The target is the plasmid stabilization system protein from Gemmata.

Target sequence: MRCTVVWRETALQQLAEIWMGATDRETVNRAVDNVDAELLDDPDQKGEDYFGDRYILNSVIWALYHVVPGDLMVHVLQVGRIGIDRPHERAP

Starting binder: QLKKKKKYVLKVELTFADSNGRPFRLLRAVLQLMEEEYLENADEPPSEKDMEEFVKEVKDVFDEFLKANGFPPDDVTLKVSLIEQ

Predicted starting complex, target first:
């Protein structure tokens, strides 16, 4: 299943903060490119379940994403630094 | 209060022929963070030195981003403006 990967504004803002604060920005750049590349194909078969969404790890970042199979779309919802950030929990 | 009555804003304008992809959107978000961080304490107009330092920081981030993403530098315009509100 070949998908279109779209980053939501929240995820872009989180990524911008990670990038600005990173000691090694090139490693962040590569990790993000790898996340994009992984989510292009069969994103519903990758990563782990997270309360109806999915997440993957790549190098220094994790990404939380949602697959919309009917539209062949993947929405990147959040990103964080592995071992430092956790996904934001939603209020009920 | 400080957040309600900001008088001076440094605005970063980025112009690129066509980029709706993640790299351009990320650069815009990074530049917006730089604008917002500066604005937190901008009760007075920046000095010429403060302006030059901010412009240098913005240009350094911009250049690093262009290098990483292979964008042609001639197709991208960066402008920093002081705006009184």

All structures and binding changes described here were predicted by computation, not observed in experiments.

Round 1 introduced R25E+A29M, which was expected to weaken the complex relative to the starting design, the first reference. In the binder's first helix, R25 had formed a salt bridge with target E9 and a hydrogen bond to the backbone of target W7. Glutamate lost both, keeping only the packing against target L12, and its charge could have repelled E9. Methionine reached target L12, Q13 and A16 more fully than alanine had, but the pair was not kept.

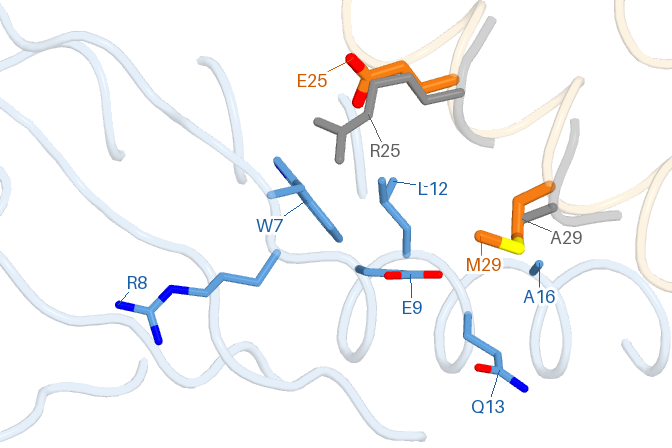
R25E+A29M near target W7, E9, L12, Q13 and A16, with old side chains gray, new ones orange and target residues blue. Here and below, any dashes link polar atoms that lie close in one sampled model; the discussion ignores those that don't recur across predictions.

In round 2, the prediction placed R22Y+V30T far below the reference. Binder R22, also in the first helix, had rested against target W7 and V32 while pairing with the target's acidic D33 and D36. Binder V30 had touched target A16, W19 and M20. The mutant could not be positioned reliably, but removing a charge and putting a hydroxyl into a hydrophobic patch were both plausible costs.

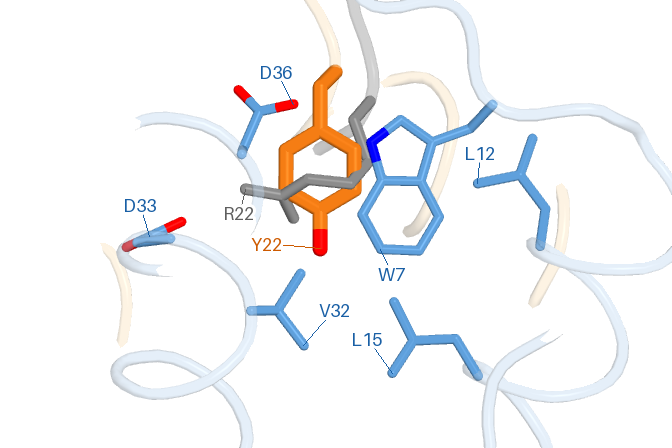
R22Y beside target W7, V32, D33 and D36.

The R22E+E64M mutant of round 3 was predicted to bind much less avidly than the reference. In the binder's second helix, E64 had packed against target W19 and R25 and formed a salt bridge with the latter. Methionine could not supply that charge, while glutamate at binder position 22 would have faced two target aspartates. No dependable binding geometry emerged to check either explanation.

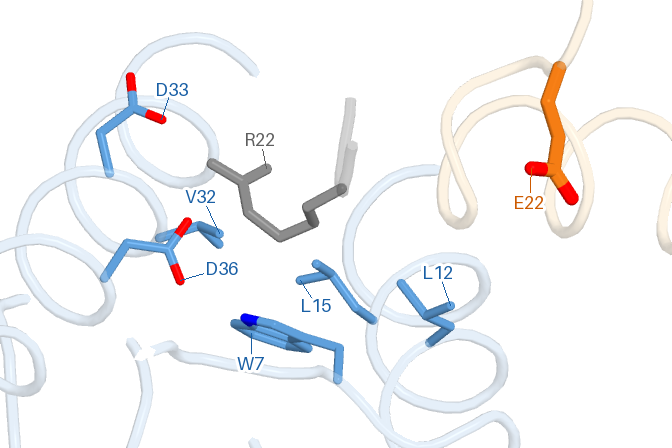
R22E, overlaid on the reference pose, near target W7, D33 and D36.

Round 4 changed the binder by R25Y+L33I, and the computed outcome was a decline. Tyrosine, like glutamate earlier, retained contact with target L12 but lost the bonds to W7 and E9, suggesting that arginine's charged tip mattered. Farther along the first helix, binder L33 had lain against target A16 and E17; isoleucine touched Q13, A16 and M20 instead.

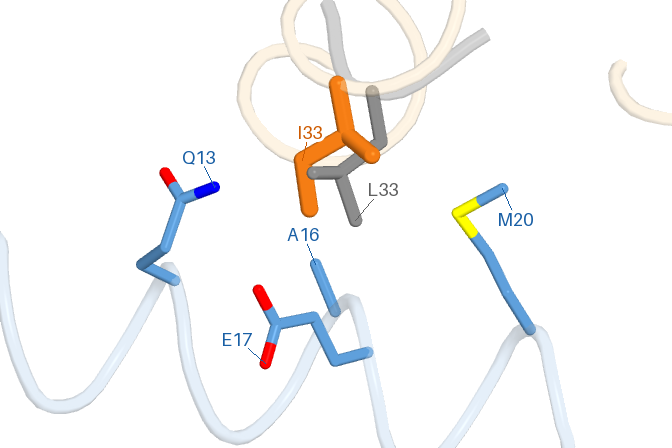
L33I among target Q13, A16, E17 and M20.

Round 5 tested R22M+A29P, which substantially underperformed the reference in predicted binding. Methionine offered no charge for target D33 and D36. Proline, lacking a backbone amide hydrogen, may have distorted the binder's first helix where A29 had grazed the target. The mutant's placement was too uncertain to tell.

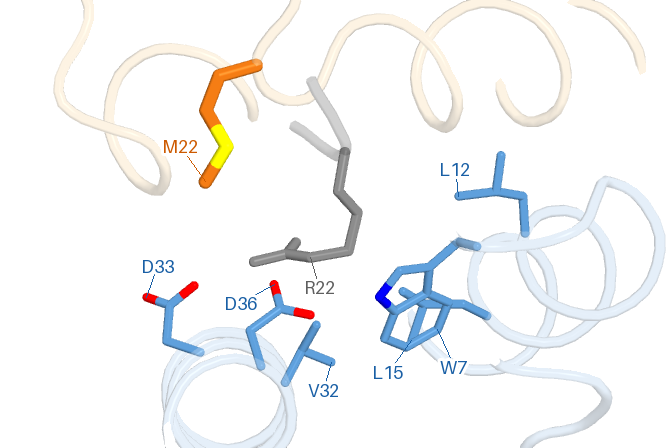
R22M, overlaid on the reference pose, near target W7, V32, D33 and D36.

In round 6, R22N+E64F was expected to weaken the complex greatly. Asparagine and phenylalanine are neutral, so neither could reproduce the salt bridges to target D33, D36 and R25. This was a possible cause, although the model settled on no clear arrangement of the two proteins.

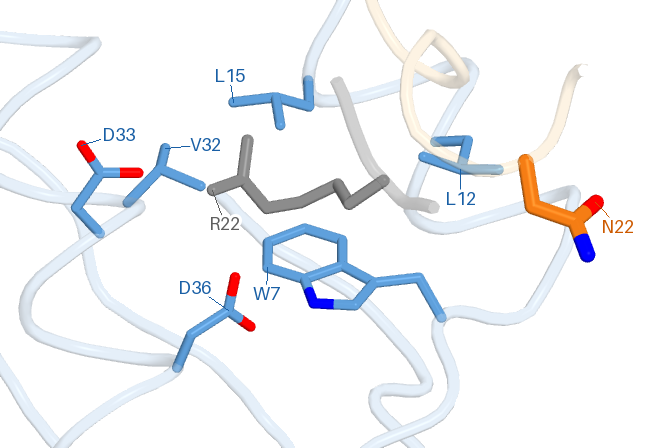
R22N, overlaid on the reference pose, beside target W7, D33 and D36.

Modelling of L26D+E64D in round 7 put it below the reference. Binder L26, in the first helix, had packed against target L15 and A16, whereas aspartate only brushed a nonpolar surface that probably suited its charge poorly. Binder D64 kept the salt bridge to target R25 but lost the packing that glutamate had provided. Binder R25 also shifted, trading its bonds to target W7 and E9 for packing on W7 and a salt bridge to D36.

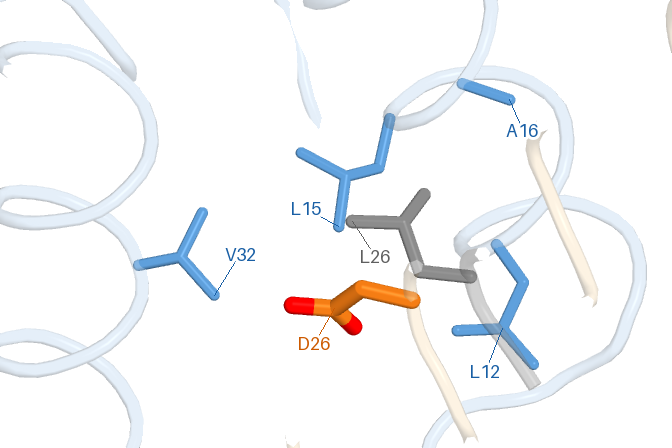
L26D near target L12, L15, A16 and V32.

Round 8's L26M+A29L mutant was predicted to bind far more weakly than the reference. Both new side chains were hydrophobic, so polarity was no obvious explanation. Leucine may have fitted badly where the small binder A29 approached target L12, Q13 and A16, but without a trustworthy pose the cause remained open.

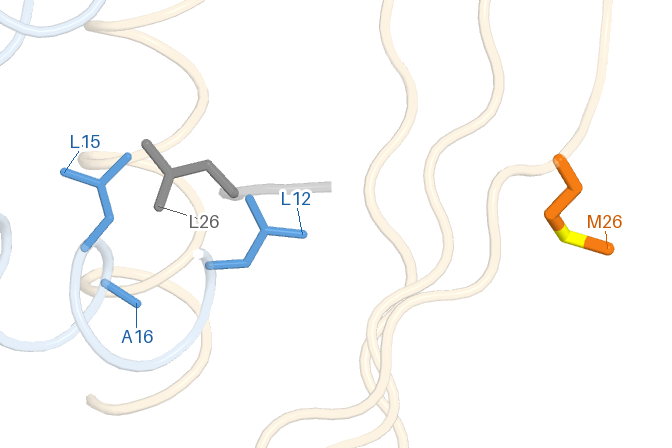
L26M, overlaid on the reference pose, beside target L12, L15 and A16.

Round 9 brought V30M+L33F, and the predicted result was a steep decline. The original binder residues had both packed against target A16, one turn of helix apart. Enlarging them together may have crowded that shared surface, though the new contacts could not be established.

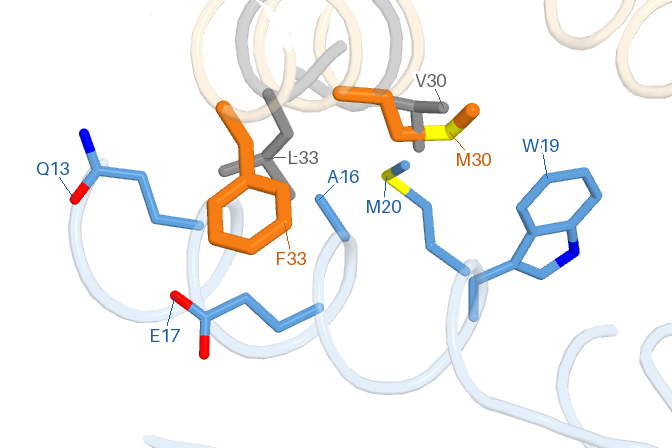
V30M+L33F near target A16, E17, W19 and M20.

V30S+L33V, in round 10, fell well short of the reference in computed binding. Here the same two side chains shrank, and serine added polarity, probably leaving target A16, W19 and M20 less well covered. Again, the binder's position was unresolved.

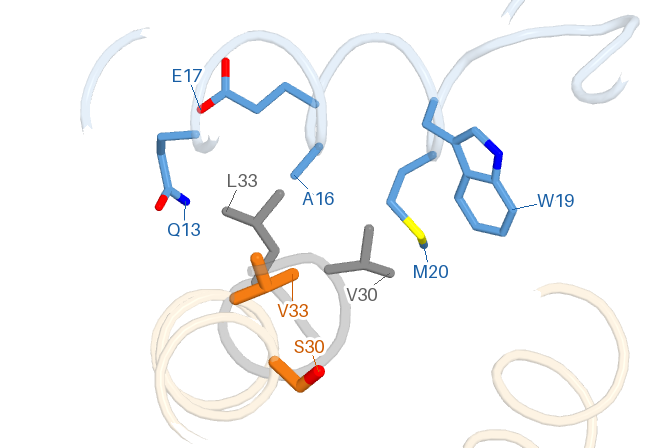
V30S+L33V, overlaid on the reference pose, near target A16, E17, W19 and M20.

In round 11, R22N+R25Q was expected to leave the complex much weaker. The two binder arginines had paired with target E9, D33 and D36. Amide side chains can form hydrogen bonds but are shorter and uncharged, which may explain why no convincing pose was found.

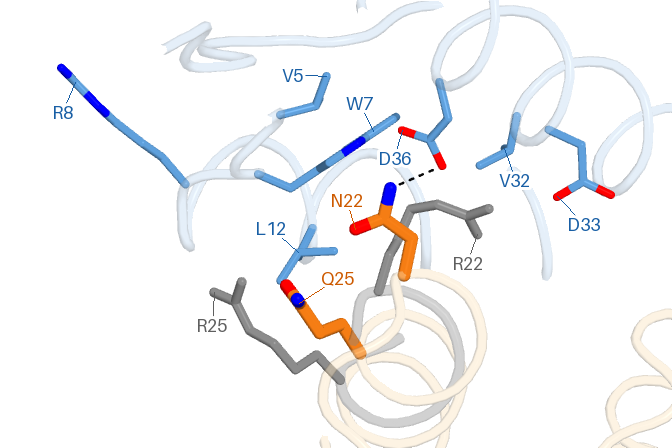
R22N+R25Q beside target W7, L12, D33 and D36.

For round 12, the model ranked R25T+L26F far beneath the reference. Threonine lacked the reach and charge with which binder R25 had engaged target W7 and E9. With the geometry uncertain and both positions changed, the result said little about phenylalanine itself beside target L15 and A16.

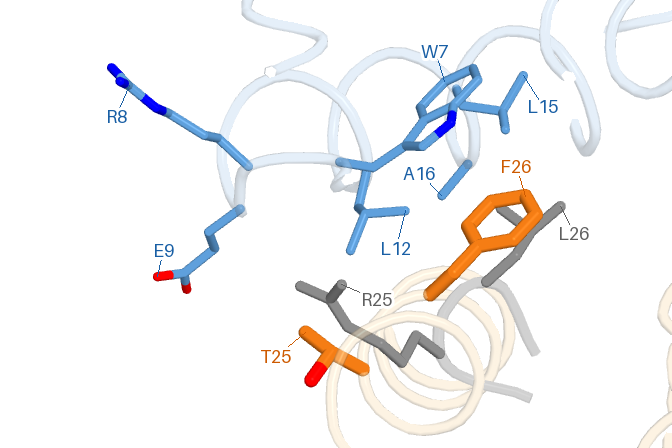
R25T+L26F near target W7, E9, L12, L15 and A16.

The V30I+A68L mutant of round 13 was predicted to bind more avidly than the reference. Isoleucine kept valine's contacts with target A16, W19 and M20, adding a carbon while preserving the branched, nonpolar shape. In the binder's second helix, A68 had only skimmed target N29, whereas leucine packed against target R25 and E26, whose side chains have nonpolar stems. Fuller packing at either site could have explained the gain. Both mutations were carried forward in the new reference.

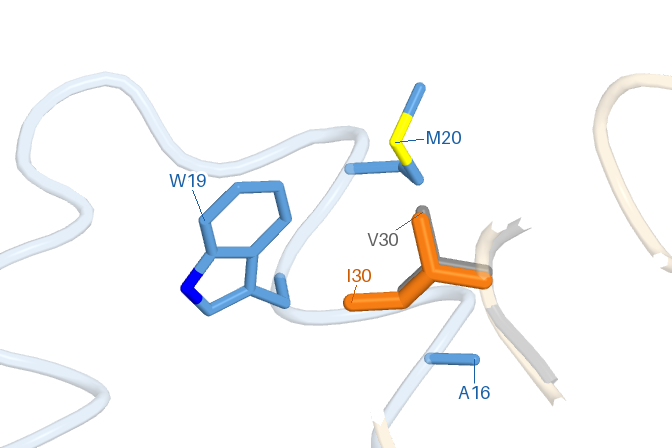
V30I against target A16, W19 and M20.

Round 14 applied R22K+E64G to this new reference, and predicted binding dropped sharply. Lysine packed against target W7 and L12 and kept the salt bridge to D36, but lost D33 and V32. Glycine gave up the salt bridge to target R25, made no lasting contact and may have loosened the binder's second helix. Preserving the positive charge at position 22 was not enough to keep this pair competitive.

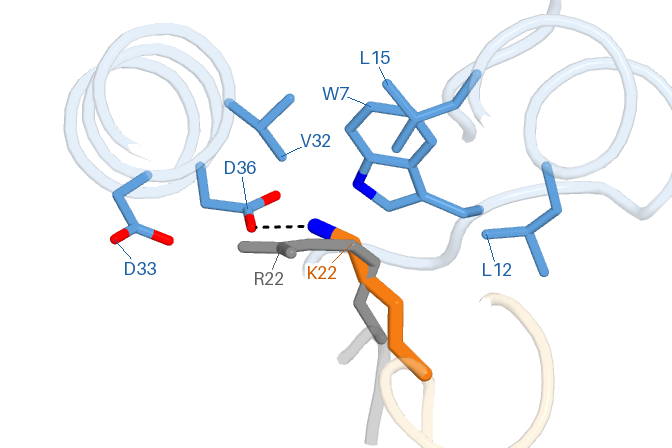
R22K among target W7, L12, V32, D33 and D36.

In round 15, M34Y+E64W trailed the reference by a wide predicted margin. Tyrosine touched target M20, as binder M34 had from the first helix. Tryptophan packed against target W19 but gave up the salt bridge to target R25, and binder V61 lost contact with target M20. The aromatic contact apparently did not make up for these losses.

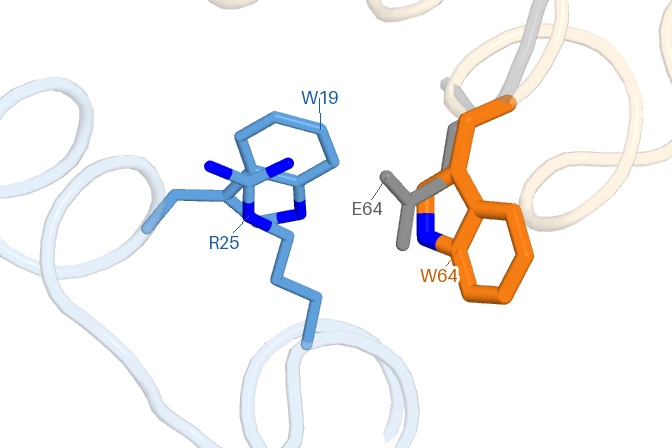
E64W beside target W19 and R25.

Round 16 introduced R22L+F65W, which was expected to leave the complex about as strong as before. Leucine packed against target W7 and D36 without either of arginine's salt bridges. In the second helix, tryptophan kept phenylalanine's contact with target W19, and binder A29 gained packing against target L12. The salt bridges at position 22 therefore seemed dispensable in this combination, perhaps offset by packing, so their loss alone might not explain the earlier declines. The reference was retained.

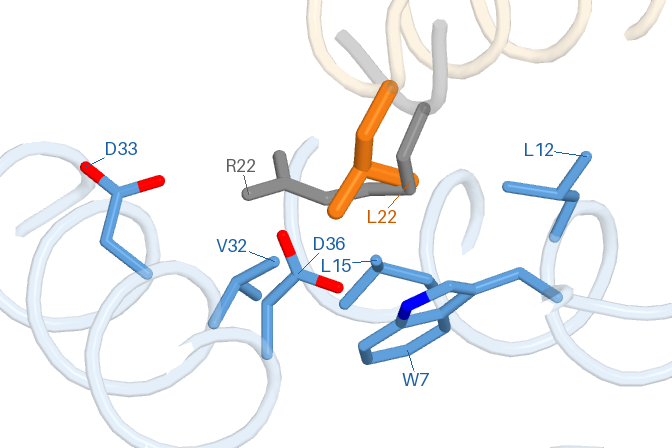
R22L near target W7, V32, D33 and D36.

In round 17, the prediction placed L26W+F71I above the reference. Tryptophan kept leucine's contacts with target L15 and A16, extended to target W19, V28, N29 and V32, and formed a hydrogen bond to the backbone of L15. Its broad ring and NH group seemed well suited to this largely nonpolar site with an available carbonyl. Binder E64 also regained packing on target W19, and binder N69 formed a hydrogen bond to target N29. Position 71, in a binder loop, had no persistent target contact before or after. The contacts thus pointed to W26, although it was not tested alone, and both mutations entered the reference.

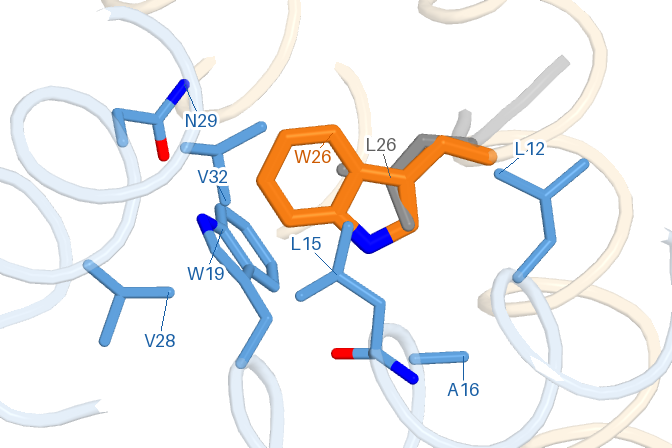
L26W among target L15, A16, W19, V28, N29 and V32.

The K3V+D63A mutant of round 18 was predicted to bind about as well as the reference. Binder position 3 lay in a loop and position 63 in the second helix, and neither engaged the target steadily with either side chain. Removing their charges accordingly seemed to matter little, and the mutations were not kept.

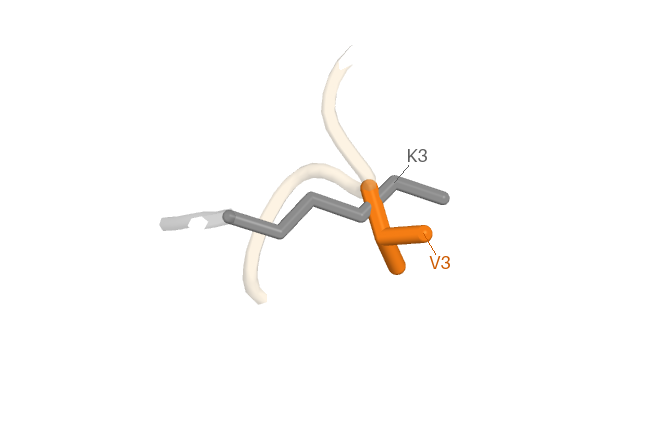
K3V, with the reference binder overlaid on the new pose and no target residue close enough to be drawn.

The best design overall came from round 17 and carried L26W+V30I+A68L+F71I. It had a confidently modelled interface and was predicted to bind far better than the starting design.

Final binder: QLKKKKKYVLKVELTFADSNGRPFRWLRAILQLMEEEYLENADEPPSEKDMEEFVKEVKDVFDEFLKLNGIPPDDVTLKVSLIEQ

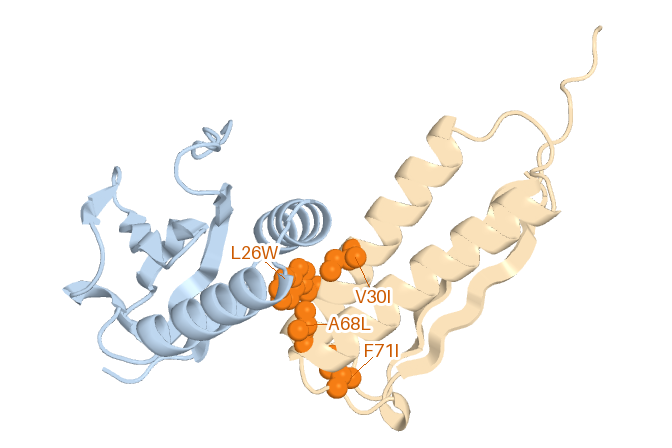
The whole final complex, with the target pale blue, the binder pale orange and the side chains that differ from the start as orange spheres.

Taken together, the predictions favored a hydrophobic core with complementary charges at its edges. The core was built on binder W26, spanning the target surface from L15 to V32 and bonding to its backbone, and on the branched, nonpolar I30 against target A16, W19 and M20. Binder L33, M34, V61 and F65 completed the cover over target W19 and M20, and F65 could be tryptophan in one pairing. Binder L68 added packing against target R25 and E26, while N69 offered an amide to target N29.

At the edges, the predictions favored arginine at binder position 25 for target E9 and the W7 backbone, and glutamate at binder position 64 for target R25. Every mutant that replaced either fared worse. Arginine at binder position 22 suited target W7, D33 and D36, though leucine was tolerated alongside F65W.

The changes to avoid, by these predictions, were acidic residues at binder positions 22, 25 or 26, small polar residues at 30, proline or larger side chains at 29, and enlarging or shrinking 30 and 33 together. Because every mutation was tested with a partner, these preferences remained inferences about individual positions.